The target was the HTH-type transcriptional regulator SarZ, and the starting design was a 92-residue minibinder.

Target sequence: MGELFSRRIAPYGVTLPMYRVMAVLMEFPGKSLGELCSMTTVELSTLSRLIGTMENKGLVSRRRQENNARTVEIYLTDEGQTMLAELMPIAKHYEDVATGGMSAAQIKALKKTLSEIFVRLDAIEEEMSEPQQD

Starting design: SDDDDGDHVVVILDEDLDEEEVKKILKKALKKGRKKGKRAIAKYKTERGTMVASLPPVPEEEYEETAEKVVLMFMFGPFFRLLDQTLSKLLQ

Computed backbone of the complex, before any changes:
């Protein structure tokens, strides 16, 4: 999934990690660098450099949180939204091929199951990264 | 109704609406925005939060395509992200 999609979006000047950041910010506007690191599973130093590149391309902007000026939030710009909107049909095409023959009801059920799996996997990762108390 | 204070026309969408209902509302928002020379702001409310899209005034022949792209971002995008994220965790 990632390799073919990465090649199809590369002409837009967008890498797969950049796409993933834009997708997160579209769904959850105004995230800190730390939150994005958790949500994209990209290493913090890599993500910090990526955000800088995206800002230079005009795809994201940084804002200080109104009630906490120490917290910088990352937002998708209008240009970033437009870019994501141009890429979304490409992503949809790959999804349609992968789920070919599934009904809307089956896709809705799959989405629910994947959400539950993700929550379970996320909980295991948190448990494994904590110090053992045995 | 919506308030056109400032630079924007605002529409609110609920995740209970189906694709065609969302698209219809978005096209109406594009028409209203173009008539007033203002951008339309679409807010798509879900259990996870509110997604926001800014819709520039476009010619009428672009309403369908523009609305379809926004529908994909609001209603498909989260699913594609979830699939990608879950598969990445499973294959680590």
């Amino acid at each position: 999934m990632g390799e073919l999609f990465s090649r199809r979006i590369a002409p837009y000047g967008v890498t797969l990690p950049m796409y993933r950041v834009m997708a997160v910010l579209m769904e959850f506007p105004g995230k800190s660098l730390g939150e994005l690191c958790s949500m994209t599973t990209v290493e913090l130093s890599t993500l910090s450099r990526l955000i800088g590149t995206m800002e230079n391309k005009g795809l994201v902007s940084r804002r200080r949180q109104e009630n906490n000026a120490r917290t910088v939030e990352i937002y998708l710009t209008d240009e970033g939204q437009t870019m994501l909107a141009e890429l979304m049909p490409i992503a949809k095409h790959y999804e349609d091929v992968a789920t070919g023959g599934m009904s809307a009801a089956q896709i809705k059920a799959l989405k629910k199951t994947l959400s539950e799996i993700f929550v379970r996997l996320d909980a295991i990762e948190e448990e494994m990264s904590e110090p053992q108390q045995d | 109704s919506d308030d056109d204070d400032g630079d924007h026309v605002v529409v609110i969408l609920d995740e209970d609406l189906d694709e065609e209902e969302v698209k219809k509302i978005l096209k109406k928002a594009l028409k209203k925005g173009r008539k007033k020379g203002k951008r339309a702001i679409a807010k798509y409310k879900t259990e996870r939060g509110t997604m926001v899209a800014s819709l520039p005034p476009v010619p009428e022949e672009e309403y369908e395509e523009t609305a379809e792209k926004v529908v994909l971002m609001f209603m498909f995008g989260p699913f594609f992200r979830l699939l990608d994220q879950t598969l990445s965790k499973l294959l680590q």

The binder lay against a mostly helical surface, chiefly through its second helix. Binder L72, M73 and F76 met the target stretch from Q81 to E95, while F79, L82, T86 and L90 followed the helix from K111 to L121. Between them, binder F80 reached target F5, Y19 and A91. Salt bridges included binder R81 to target E27 and binder D84 to target R20, and the binder's third strand lay beside target M26 and Q81.

All structures and binding effects here were model predictions, and experiments might show something different.

## Mutant 1: P78Y

P78Y was predicted to be strongly unfavorable for binding. Tyrosine rested against target E27, as the second-helix proline had, but binder F76 lost target A91 and E95. The bulky ring, or the loss of proline's backbone constraint, may have shifted the helix.

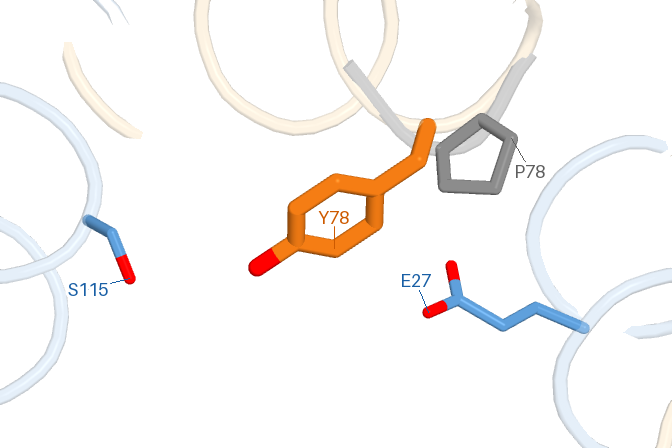
P78Y near target E27 and S115, with the old side chain gray, the new one orange and target residues blue. Throughout, dashed lines are the polar contacts of just the one model drawn; the description keeps to bonds found in a majority of the models.

## Mutant 2: M73Q

Following M73Q, the target was predicted to be bound far worse than by the current lead, still the starting design. Methionine had nestled among target M26, Q81, L84 and A85, whereas the mutant could not be placed reliably. This largely nonpolar patch probably offered too little to compensate for burying an amide.

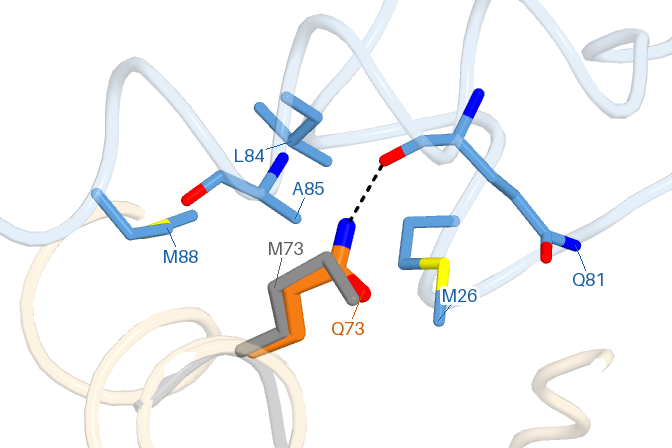
M73Q with target M26, Q81, L84, A85 and M88.

## Mutant 3: R81W

With R81W in place, predicted binding was far weaker than for the current lead. Arginine had lain against target A23 and V24 and formed a salt bridge with E27. Tryptophan offered neither the charge nor the flexibility, and no dependable bound arrangement emerged.

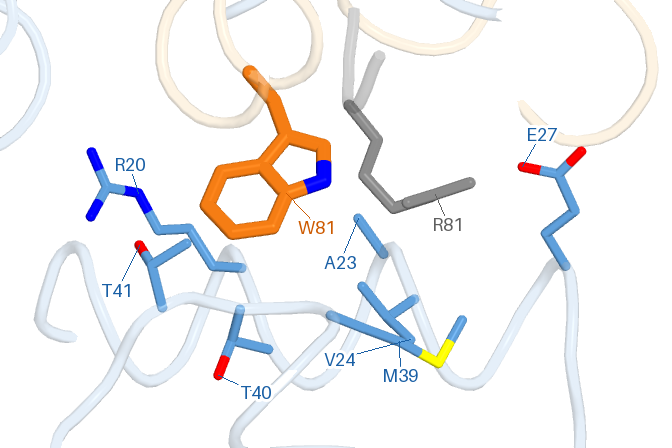
R81W with target residues including A23, V24 and E27.

## Mutant 4: L83T

L83T was computed to be highly unfavorable. This second-helix leucine had only grazed target M1 and L114, yet the mutant's placement became uncertain. Such light contact did not explain the loss, though threonine's poorer fit to helices may have contributed.

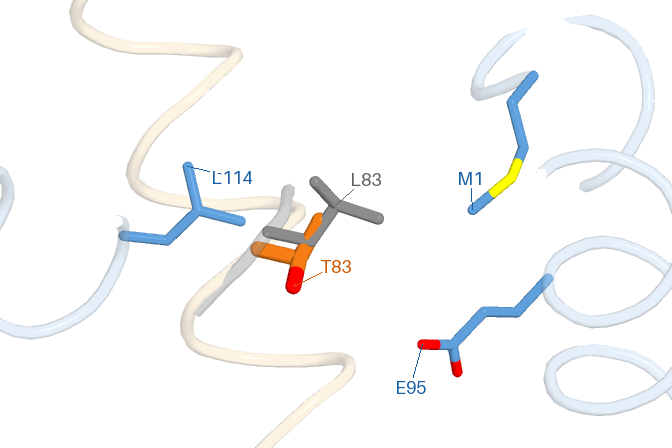
L83T with target M1, E95 and L114.

## Mutant 5: F76I

After F76I, the model had the target bound worse than by the current lead. Phenylalanine had spanned target M88, A91, K92 and E95, while isoleucine kept only K92. Binder F80 traded target F5 for E95, and binder K89 packed less against E125. The shorter, branched side chain apparently could not cover the same surface.

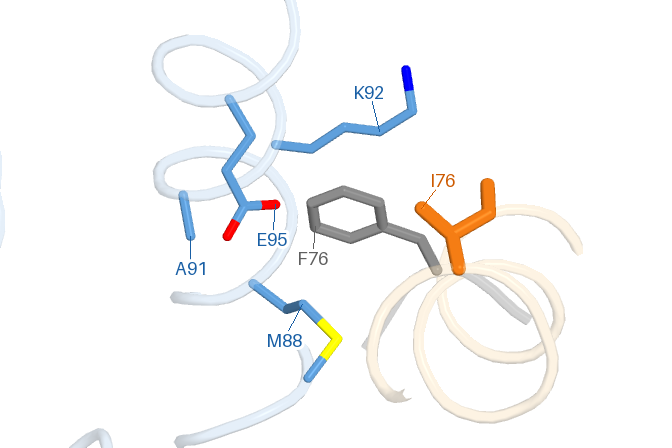
F76I with target M88, A91, K92 and E95.

## Mutant 6: R81H

With R81H, expected binding was much weaker than for the current lead, and the modelled placement was unreliable. Histidine is shorter than arginine and mostly neutral. As with tryptophan, the likely problem was an inability to lie along target A23 and V24 while pairing with E27.

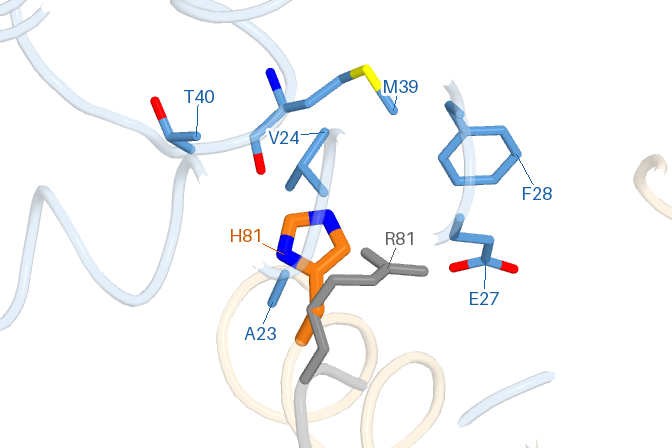
R81H with target residues including A23, V24 and E27.

## Mutant 7: V70M

V70M was predicted to be favorable, and this mutant became the current lead. Valine, in the second helix, had made no consistent target contact. Methionine just brushed target A85, and binder T86 gained F118. These small changes hardly explained the gain, but methionine's greater helix preference may have helped.

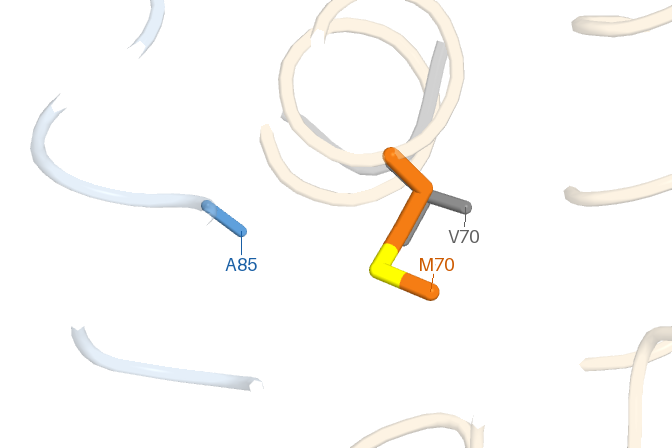
V70M beside target A85.

## Mutant 8: M73L

Following M73L, the target was predicted to be bound better than by the current lead, so the mutation was kept alongside V70M. Leucine retained methionine's contacts with target M26, L84 and A85 and added M88. That seemingly outweighed losing the salt bridge from binder R39 to target D78 and the contact from binder T86 to F118. Together with the glutamine result, this suggested a site suited to nonpolar side chains.

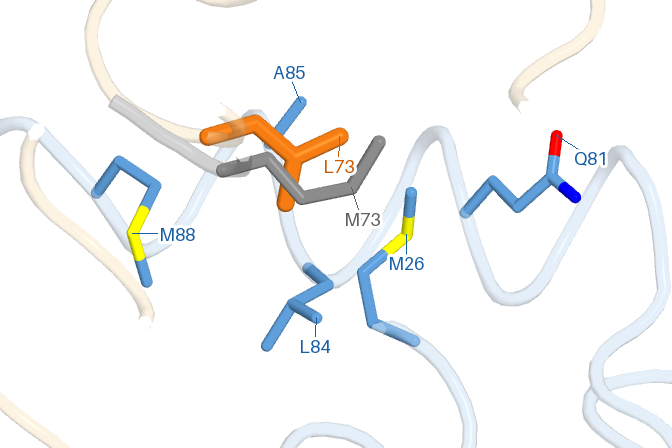
M73L with target M26, Q81, L84, A85 and M88.

## Mutant 9: P78M

With P78M in place, modelled binding was far weaker than for the current lead. Proline had sat against target E27, but the methionine mutant found no trustworthy position. Since both a rigid ring and a flexible chain had fared badly, proline's compactness or backbone geometry probably mattered.

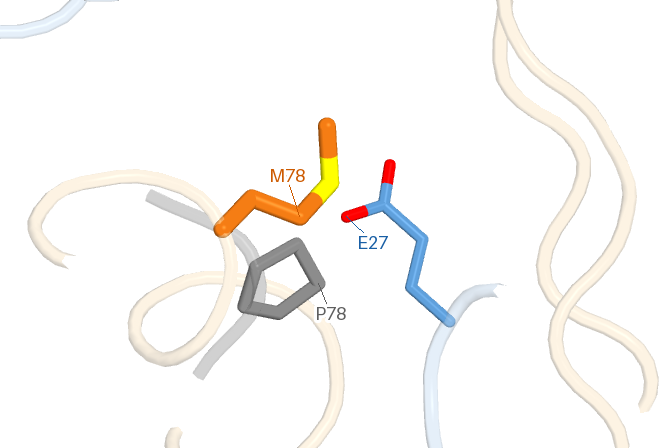
P78M beside target E27.

## Mutant 10: L87N

L87N was unfavorable for predicted binding. Leucine, late in the second helix, had lightly touched target M1. Asparagine held no lasting contact, and binder L83 also lost M1. A small hydrophobic cluster may have loosened, and asparagine also tends to destabilize helices.

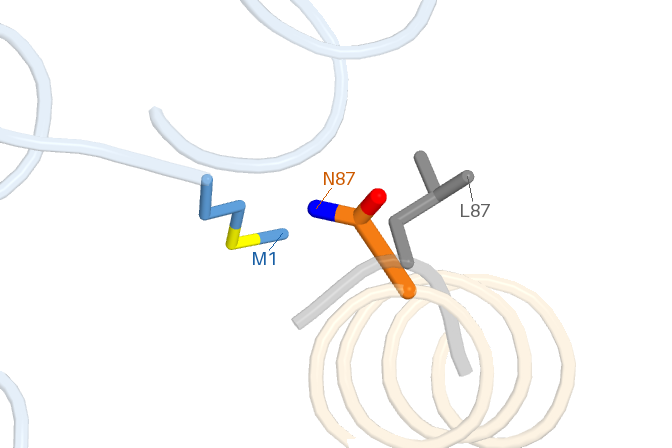
L87N beside target M1.

## Mutant 11: L90E

After L90E, the target was expected to be bound far worse than by the current lead. Glutamate kept leucine's contact with target L121, but put a charge against a nonpolar side chain, a plausible penalty. Binder L82, L83 and T86 lost target S115, M1 and I117, respectively. Binder R39 regained its salt bridge and binder D84 reached target M1, without offsetting the loss.

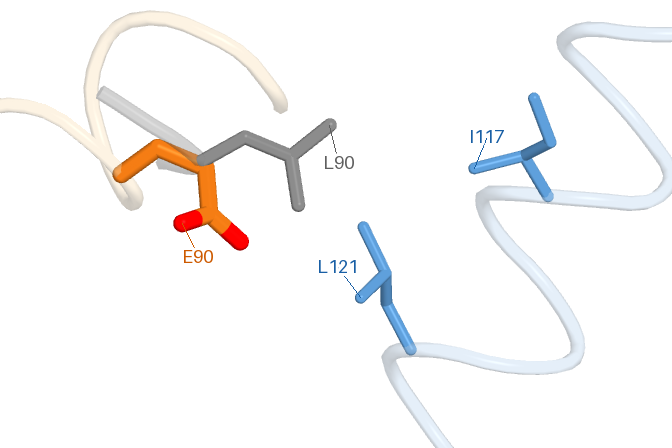
L90E with target I117 and L121.

## Mutant 12: L72A

With L72A, computed binding was weaker than for the current lead. Leucine had covered target M88, P89 and K92, while alanine reached only M88. Binder K69 also lost target A85, and binder F76 lost A91. Removing the hydrophobic bulk probably loosened this part of the helix against the target.

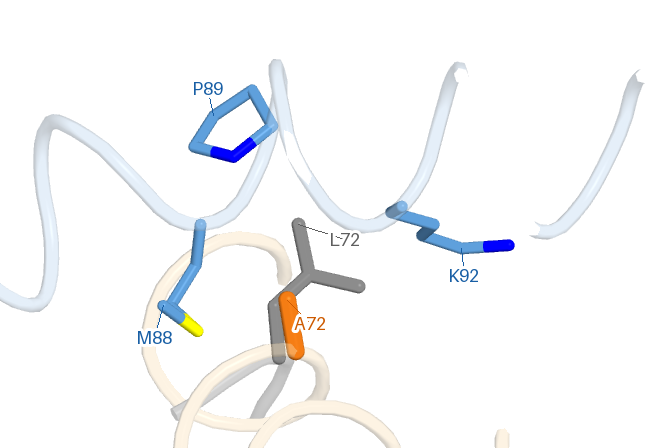
L72A with target M88, P89 and K92.

## Mutant 13: L82M

L82M was predicted to favor binding and joined V70M+M73L in the current lead. Leucine had contacted target L114, S115 and F118, whereas methionine kept only F118. Binder T86 regained target F118, L87 settled against M1, and R39 paired again with D78. Meanwhile, binder F79 lost target E95, T86 lost I117, and Q85 lost its hydrogen bond to the M39 backbone. This mixed exchange gave no clear explanation, although flexible methionine may have let the helix seat differently.

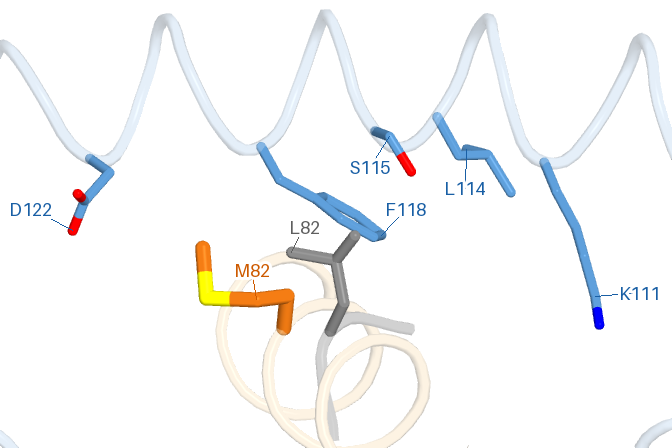
L82M with target residues including L114, S115 and F118.

## Mutant 14: F80Q

Following F80Q, the target was predicted to be bound worse than by the current lead. Phenylalanine had gathered target M1, F5, Y19 and A91 around its ring. Glutamine kept only Y19, adding a hydrogen bond to it. Binder L73 gained target Q81, but binder R81 packed less against A23 and E27, as did K69 against E86. The hydrogen bond was apparently a poor trade for broad nonpolar contact.

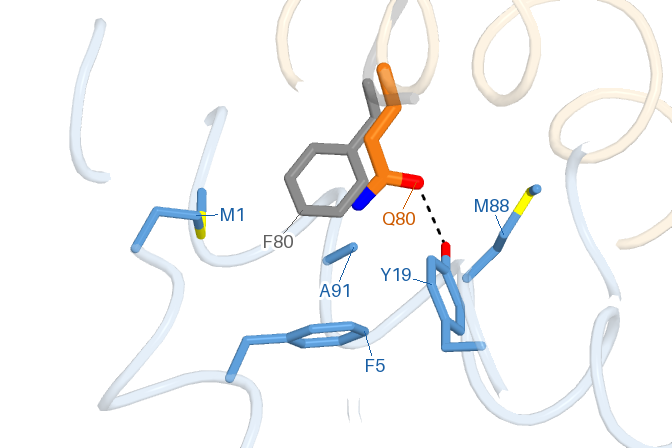
F80Q with target M1, F5, Y19, M88 and A91.

## Mutant 15: A53Q

With A53Q in place, predicted binding was much weaker than for the current lead. Alanine, in the third strand, had skimmed target M26 and Q81. Glutamine pressed against Q81, while binder K69 lost target A85. Crowding was a possible cause, though the contacts did not account for so large a drop.

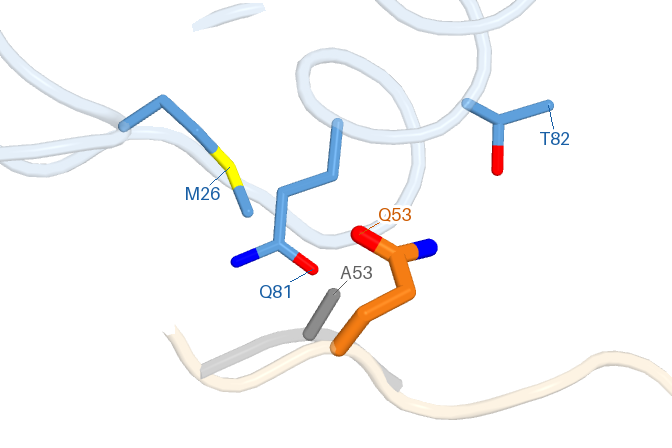
A53Q with target M26, Q81 and T82.

## Mutant 16: L72T

L72T was computed to be strongly unfavorable. Threonine kept target M88 and K92 but lost leucine's contact with P89. Binder F76 gained target M88, while binder K69, L73 and F80 lost A85, M88 and M1, respectively. Alanine had kept less direct contact yet cost less, so threonine's polarity or poor helix preference probably added to the loss of bulk.

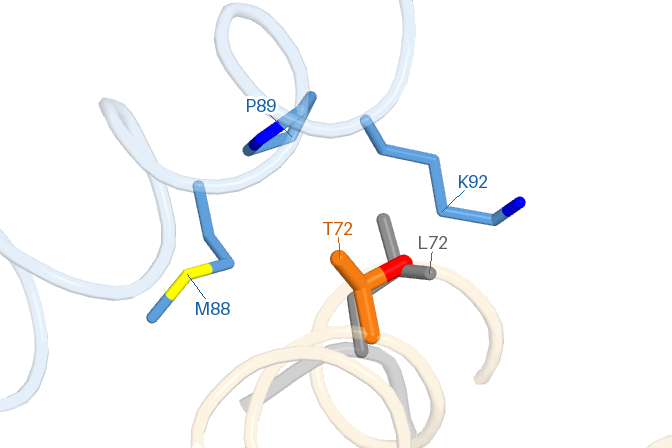
L72T with target M88, P89 and K92.

## What the predictions favored

The best design carried V70M+M73L+L82M. Its interface was modelled with confidence, and its predicted binding was far better than that of the starting design.

Final design: SDDDDGDHVVVILDEDLDEEEVKKILKKALKKGRKKGKRAIAKYKTERGTMVASLPPVPEEEYEETAEKMVLLFMFGPFFRMLDQTLSKLLQ

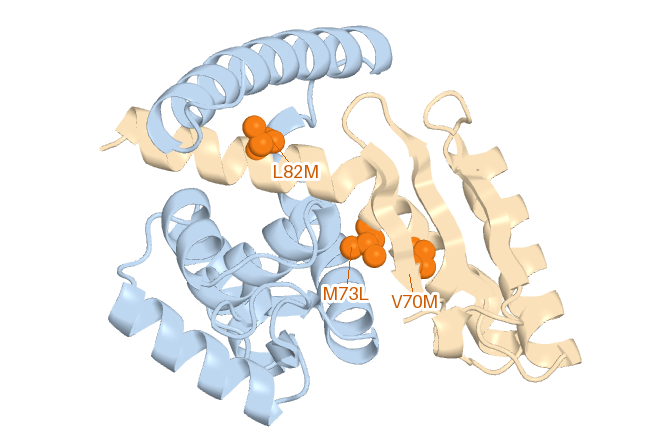
The final complex, with the target pale blue, the binder pale orange and the side chains of V70M, M73L and L82M as orange spheres.

The predictions favored a helix presenting a broad hydrophobic face. Binder positions 72 and 73 did best with leucine, covering target M26 and the patch from L84 to K92. Phenylalanine suited binder position 76, against target A91, K92 and E95, and position 80, among target M1, F5, Y19 and A91. Methionine was preferred at binder position 82, which shared target F118 with binder F79, L83 and T86, and at the peripheral position 70.

Arginine was favored at binder position 81, where it combined nonpolar contact with a salt bridge to target E27. Binder R39, K69, D84 and K89 formed further salt bridges with target D78, E86, R20 and E125, respectively, though none of these positions was mutated.

The predictions argued against enlarging binder A53 or P78, putting rings at position 81, shrinking L72 or F76, and adding polar groups at 72, 73 or 80. They also favored keeping binder L83, L87 and L90, where polar or charged replacements cost predicted binding even though the leucines made little direct contact.